# A two-helix minibinder against a Leeuwenhoekiella PepSY-like protein

An arginine stands out at this site, offering a positive charge and a long aliphatic stem beside small alanines and the leucines of a short helix. It belongs to the target, a beta-lactamase-inhibitor-like, PepSY-like protein from Leeuwenhoekiella, and the sequence used may represent only one domain. All structures and binding effects here are a model's predictions, presumably sensible but never measured.

Target: MKTIALILMTAVLSLSSQAQEIPKNVQTNFEVHYPDAQEVQWEVTSKAYQVSFVEDQAQHTHWYSADGYLLKTQKSADASVLPEPVQQKIASTYEAYRIAQVTQQVAEGYVTYQLALAHAEAPALAVQVSHDGRILEKLPLETALSSRQSF

Starting binder, 67 residues: QSISRLYNLLAVLFQQLYEEIDKVRKKGGKASKDDIQKIMDIISIIIEVLRVLIRRAEEEEEEEEED

Structure prediction before any mutation:
Amino acid sequence: MKTIALILMTAVLSLSSQAQEIPKNVQTNFEVHYPDAQEVQWEVTSKAYQVSFVEDQAQHTHWYSADGYLLKTQKSADASVLPEPVQQKIASTYEAYRIAQVTQQVAEGYVTYQLALAHAEAPALAVQVSHDGRILEKLPLETALSSRQSF
Amino acid sequence: QSISRLYNLLAVLFQQLYEEIDKVRKKGGKASKDDIQKIMDIISIIIEVLRVLIRRAEEEEEEEEED
Repeated sequence: MKTIALILMTAVLSLSSQAQEIPKNVQTNFEVHYPDAQEVQWEVTSKAYQVSFVEDQAQHTHWYSADGYLLKTQKSADASVLPEPVQQKIASTYEAYRIAQVTQQVAEGYVTYQLALAHAEAPALAVQVSHDGRILEKLPLETALSSRQSF
Repeated sequence: QSISRLYNLLAVLFQQLYEEIDKVRKKGGKASKDDIQKIMDIISIIIEVLRVLIRRAEEEEEEEEED
């Protein structure tokens, strides 16, 4: 009897601890602006309420403050959306690399692009670049995927 | 950072992969070297995402054994 009670108590606590509380105003703000979003998943982090979703065949992630303000967005995008300065900078700087994946990020009023670059022999790269072609960060892709950034 | 973002990226990559393969199918299966290279690039990124996911699963198992 004690073993069964412990198992049930552990299961209940696990379910309760997995239930994240998202402020109503944050949920309402999201639902008003994205009523057709699919595969919606929320996560609570130390600094923000993060939501991942699909809309128009694109993967999105939004970060909201507790007050409901939209802090940052990310959206998967086709490589054709890259501004010409970005395309030129990547081609000249990362010769023999190819752009395999693009994420458009908007934060603090600035648009940046996060790129996954593939190579036949060298390790793949994660590159963050501003809309005007300035390289902001370059990391091995595996490092970026393991870090606190979107890759 | 979050495990859900890795799964979301993986989903995006699989969608991209499907679209590239579909383009080749619509050309009657006549893939150019560029077509194959694009497919290989997407696959290589998928593999790197999966390696990160496997590593996180291994870390979770080790933490359970230490506790």

Each step makes replacements in the binder and is compared with the running best, initially the starting design.

## The helix faces and the patch around target R98

Step 1 makes R5Q and D41W. R5, in helix 1, lies against target W63, while D41, in helix 2, contacts target R98 and A118 and forms a salt bridge with the arginine. The variant comes out far behind in the prediction, with no reliable placement on the target. Tryptophan removes the negative charge and adds bulk, a plausible cause that cannot be separated from R5Q.

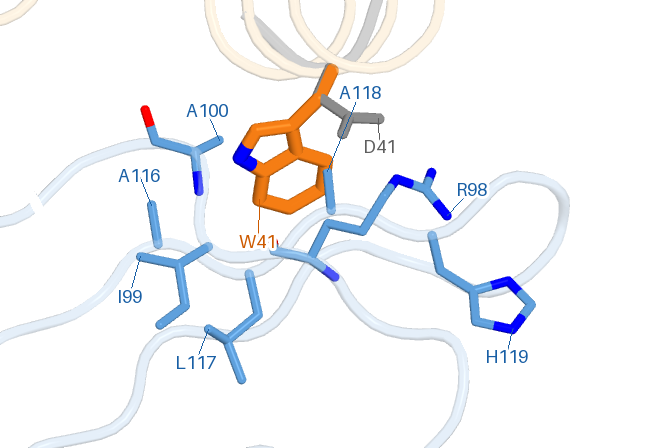
D41W, with the variant laid onto the earlier pose near target R98, A100 and A118, showing the old side chain in gray, the new in orange and target residues in blue. The close-ups each come from a single predicted structure, whose polar contacts are dashed; the description keeps to bonds found in a majority of the models.

Step 2 pairs L13M with I45L. L13 rests on target Q101, and I45 on target A100, A116 and L141. The prediction puts this pair far behind. The pose shifts and M13 only grazes Q101, although L45 keeps the same partners and binder V49 reaches target L145. Both replacements stay hydrophobic, so side-chain shape probably matters at one or both positions.

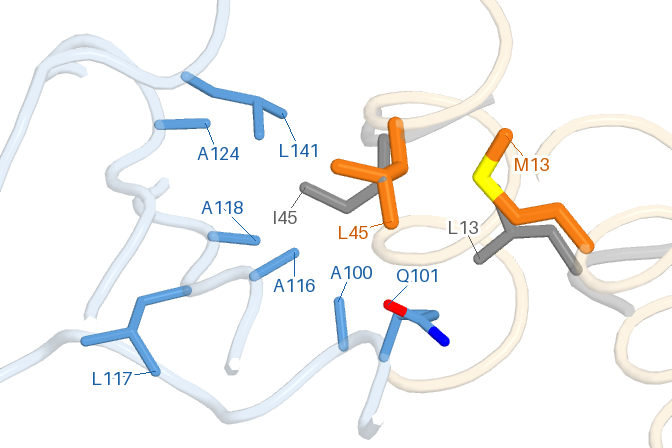
I45L and L13M near target A100, Q101, A116 and L141.

Step 3 makes Q37F and I42V in helix 2, where Q37 leans on target R98 and I42 just brushes target A100. It comes out far behind in the prediction. F37 and V42 keep those same contacts, leaving the loss unexplained.

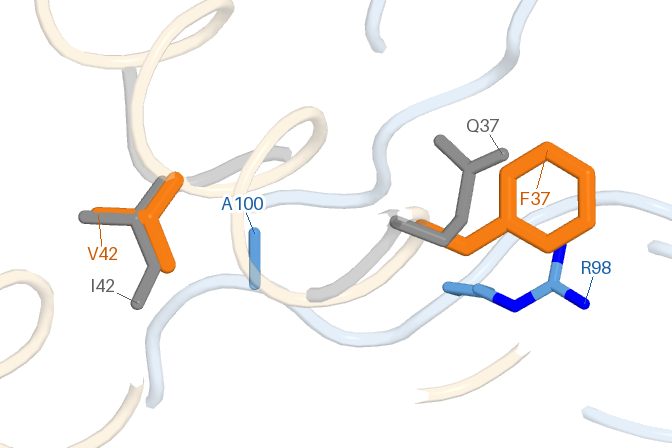
Q37F and I42V beside target R98 and A100.

Step 4 combines D41E, at the salt bridge to target R98, with R55A, at the salt bridge to target E142. The result falls far behind in the prediction. E41 retains its bridge and packing, but A55 has no steady partner, and the pose shifts, bringing binder E19 onto target Q57. The lost charge pair is a likely cost, though the longer acid may also displace the helix.

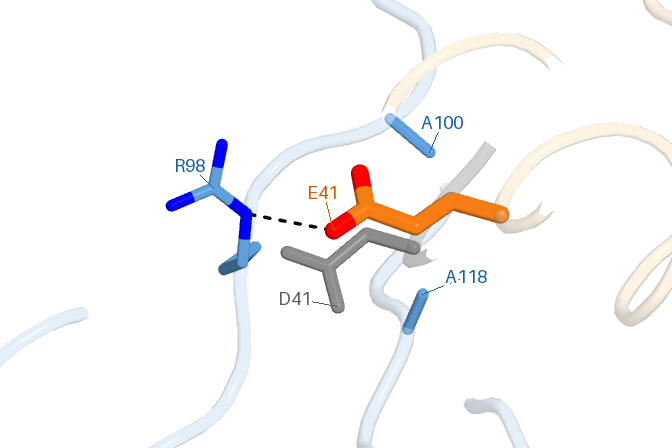
D41E with target R98, A100 and A118.

## Helix 1 along target Q59 and Q101

Step 5 makes Q15R and E19R at helix 1 positions that have no steady target contact. This design comes out ahead in the prediction and becomes the running best, carrying both arginines forward. R15 lightly touches target E39, V54, Q57 and Q59, R19 stays free, and binder V49 gains contact with target L145. Added positive charge may suit an edge bordered by target E39 and D78, but neither arginine is tested alone.

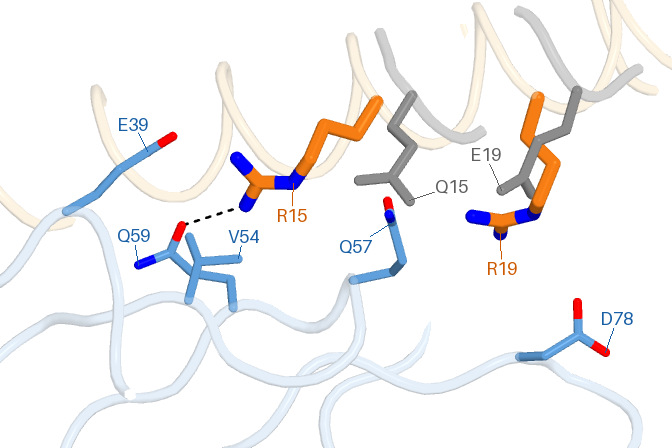
Q15R and E19R near target E39, V54, Q57, Q59 and D78.

Step 6 tries L13T and V49T, where the old residues lie on target Q101 and L145 respectively. The variant lands far behind in the prediction. T49 still meets L145, but T13 loses its contact. Binder L9 moves from target Q101 to L145, and binder E20 approaches the like-charged target D78. Threonine may be too short and polar to stand in for L13, although V49T could contribute.

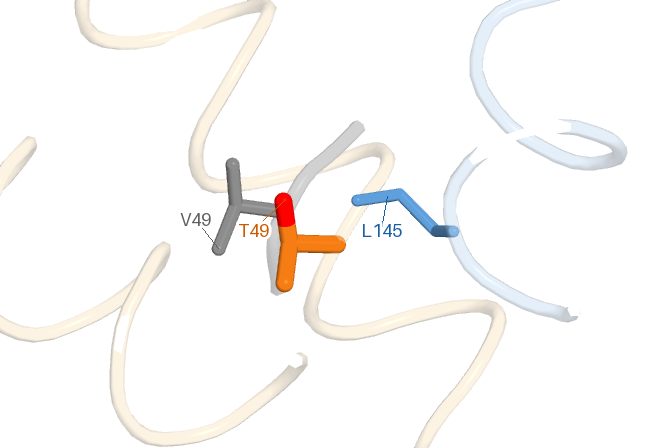
V49T beside target L145.

In step 7, L13Q replaces the leucine on target Q101, and R15Q undoes the arginine that skims target E39, V54, Q57 and Q59. The pair comes out far behind in the prediction. The binder adopts a different pose, with Q13 hydrogen-bonded to Q101 and Q15 against target Q149. The new bond apparently cannot make up for what is lost, which may include the leucine's nonpolar fit.

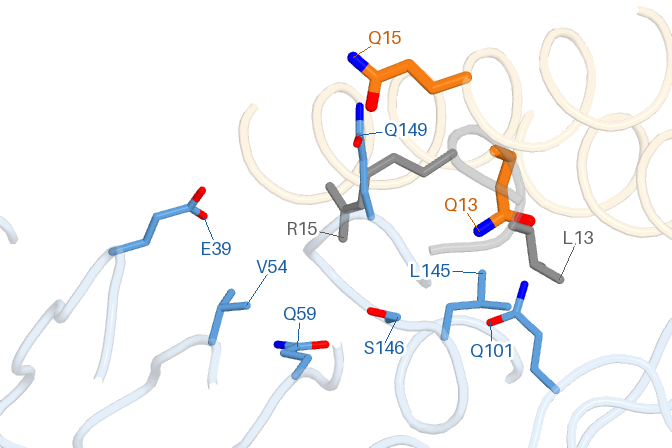
R15Q and L13Q with target V54, Q59, Q101 and Q149.

Step 8 makes R5L and R15Y. In the running best, R5 lies against target F151 and hydrogen-bonds to its backbone, while R15 has its light contacts around target Q59. The prediction leaves this variant far behind. L5 finds no steady partner, and Y15 settles on target A5, V54 and Q59 in a shifted pose. Binder Q16 loses its bond to the backbone of target A100, and binder L9 leaves target Q101. The hydrophobic replacements seem to draw helix 1 out of register.

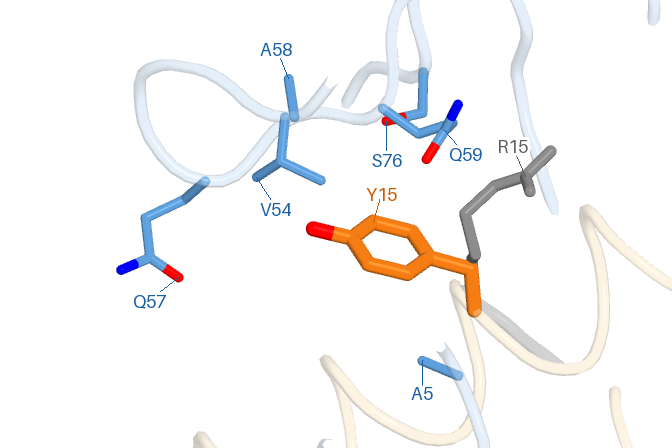
R15Y near target A5, V54 and Q59, with the old binder laid onto the new pose.

Step 9 makes R5M and S44M, replacing the arginine on target F151 and a serine that grazes target A118. It comes out far behind in the prediction. M5 only brushes target R148 and S150, M44 has no steady contact, and binder L9 and V12 lose target Q101 and S76 respectively. Like glutamine and leucine, methionine lacks the charged guanidinium group, which may be what holds the target's tail.

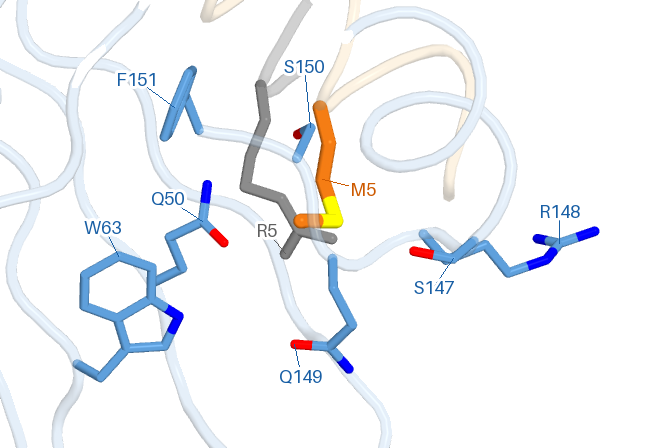
R5M near target R148, S150 and F151.

## Around target A118, L141 and L145

Step 10 makes D41Y and S44G. D41 pairs with target R98, and both old residues touch target A118, S44 only faintly. The variant trails far behind in the prediction, and no dependable pose emerges. As with tryptophan, an aromatic ring at 41 gives up the salt bridge and may crowd the site. Glycine could also weaken the helix.

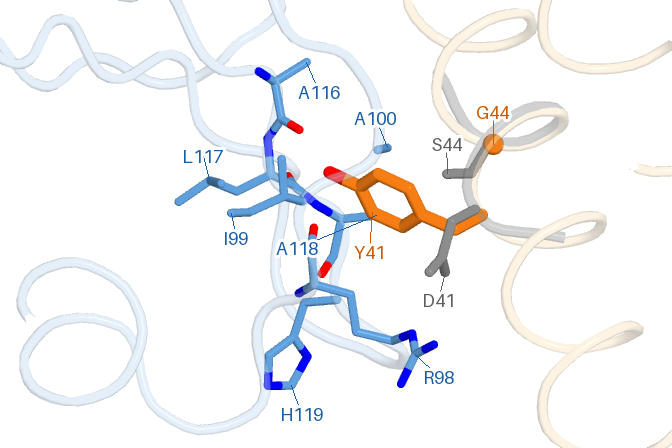
D41Y and S44G near target R98, A100 and A118, with the variant laid onto the earlier pose.

Step 11 combines L6M, at a leucine resting on target L145, with R15N, at the arginine near target Q57 and Q59. This pair comes out behind in the prediction. M6 keeps L145 and N15 bonds to the backbone of Q57, but the pose shifts. Binder L9, V12 and I45 lose target Q101, S76 and A100 respectively. The short asparagine may gain its bond at the expense of packing elsewhere, though L6M could share the blame.

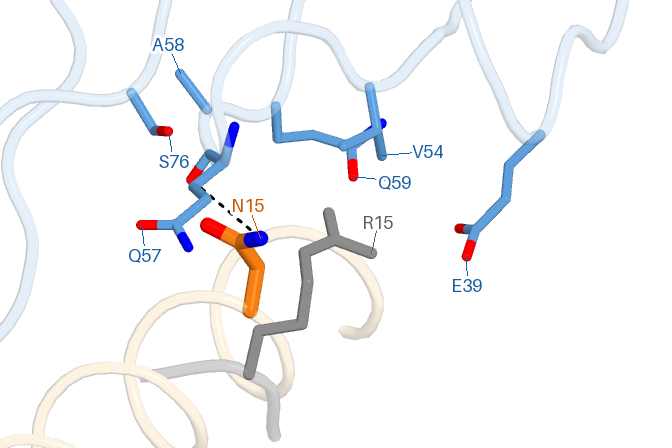
R15N near target V54, Q57 and Q59.

Step 12 makes Q1S and E48V. Q1 now just touches target E43, while E48 lies on target L141, close to the like charge of target E142. The design comes out ahead in the prediction and becomes the running best, with both replacements kept. S1 hydrogen-bonds to E43, V48 contacts L141 and E142, and binder R51 gains a salt bridge to E142, while binder V49 leaves target L145. Valine probably relieves repulsion and suits the neighboring leucine, but the serine's bond may also help.

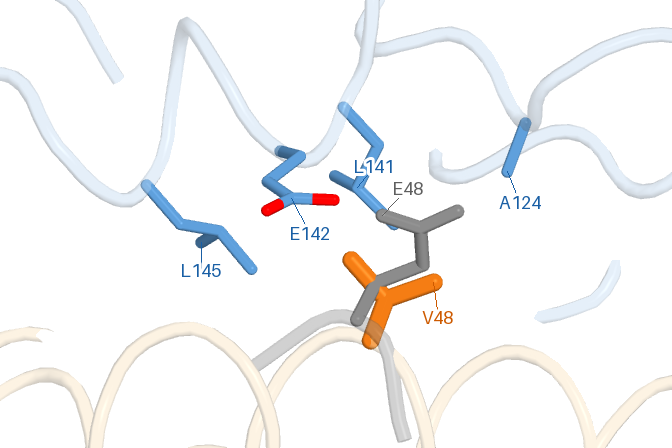
E48V beside target L141, E142 and L145.

## The chain ends and the flanks of the interface

Step 13 makes E63D and D67T in the binder's acidic C-terminal stretch, where neither residue has a steady target contact. It comes out about level in the prediction, so the running best stands. Both new residues also stay free, which likely explains the indifference. Binder R19 gains a bond to the backbone of target Q57 without evident benefit.

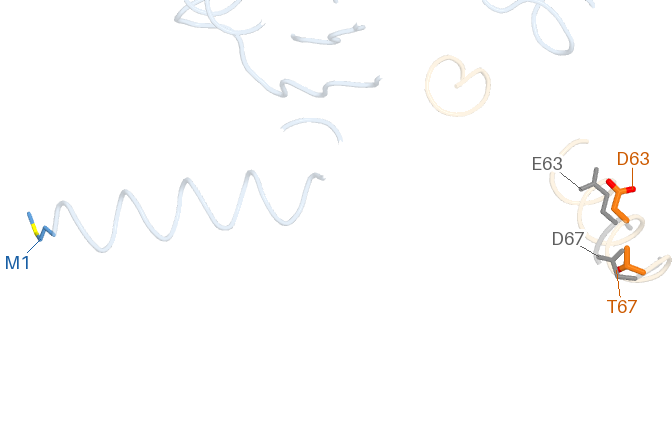
D67T and E63D, drawn with target M1.

Step 14 pairs V52T with D67L. V52 sits on target E142 and L145, and D67 is free. The prediction places the variant behind. T52 touches target L141 and bonds to the backbone of E142, while L67 has no partner. The pose shifts, and binder L6, N8 and L9 lose target L145, S52 and Q101 respectively. A hydroxyl at 52 may pull the binder away from its nonpolar fit around L145.

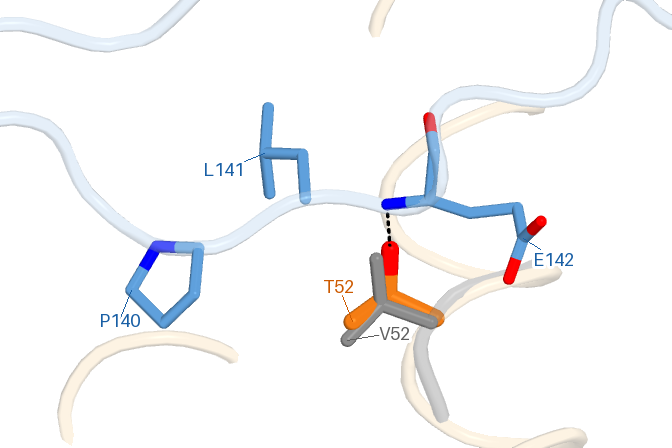
V52T near target P140, L141 and E142, with the old binder laid onto the new pose.

Step 15 makes V12G, at a valine lying on target Q59 and S76, together with D67T at the free terminus. The result is roughly even in the prediction and is not kept. G12 scarcely reaches Q59, but binder R15 now rests on target V54 and binder R19 bonds to the backbone of target Q57. These contacts may offset the missing side chain.

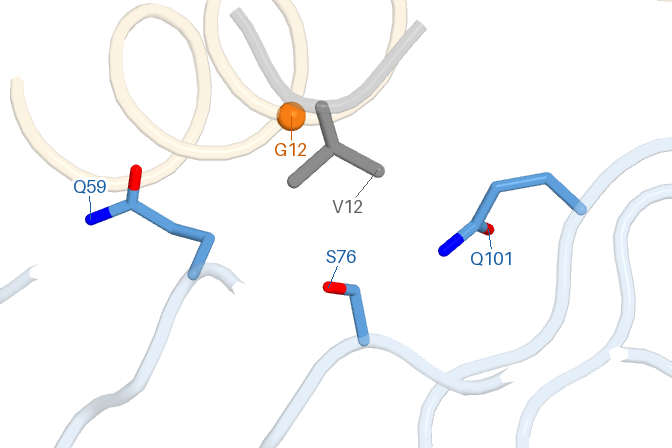
V12G near target Q59, S76 and Q101.

Step 16 makes S1N and S2D. S1 hydrogen-bonds to target E43, and S2 has no steady partner. The pair comes out neither ahead nor behind in the prediction and is not adopted. N1 bonds to E43 through its backbone and D2 stays free, suggesting that this contact does not require serine.

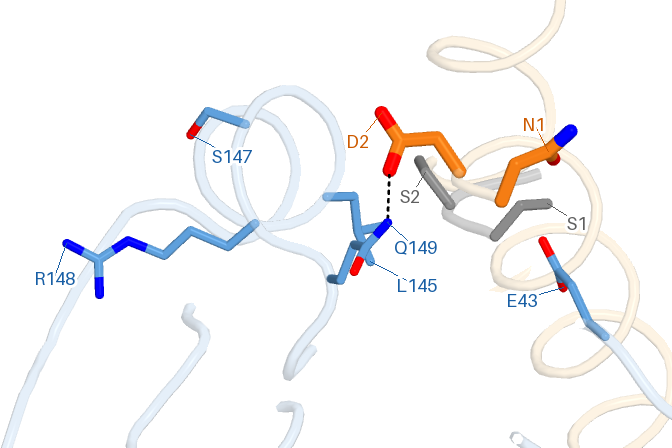
S1N and S2D near target E43, S147 and R148.

## The whole interface

The overall best is the design from step 12, carrying Q1S, Q15R, E19R and E48V. It comes out far ahead of the start in the prediction, with a confidently modelled interface.

Final binder: SSISRLYNLLAVLFRQLYREIDKVRKKGGKASKDDIQKIMDIISIIIVVLRVLIRRAEEEEEEEEED

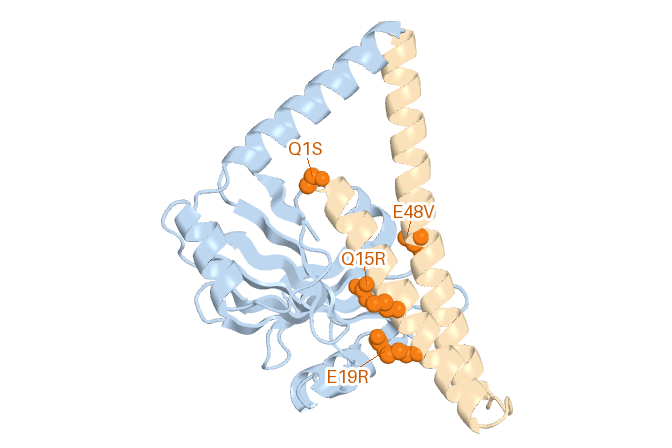
The final complex, with the target pale blue, the binder pale orange and side chains that differ from the start as orange spheres.

Because replacements come in pairs, preferences at single positions remain inferences. The predictions favor an aliphatic center, with binder L6, L9 and V52 around target L145, binder L13 on target Q101, binder I45 on target A100, A116 and L141, and binder V48 on target L141. Even conservative swaps at 6, 13, 45 and 52 appear in variants that fall behind.

Around this center, the predictions favor complementary charge and hydrogen bonding. Binder D41 pairs with target R98, and binder R51 and R55 with target E142. On helix 1, R5 and Q16 hold the backbone of target F151 and A100 respectively, and R15, introduced with R19, reaches target Q59. Binder positions 1, 2, 12, 63 and 67 look more tolerant.

The features to avoid, by these predictions, are an aromatic ring at binder position 41, an acid at 48 facing target E142, polar residues at 13 or 52, and loss of the arginines at 5, 15 or 55. A new hydrogen bond appears to be a poor trade when it pulls the helices away from their existing packing.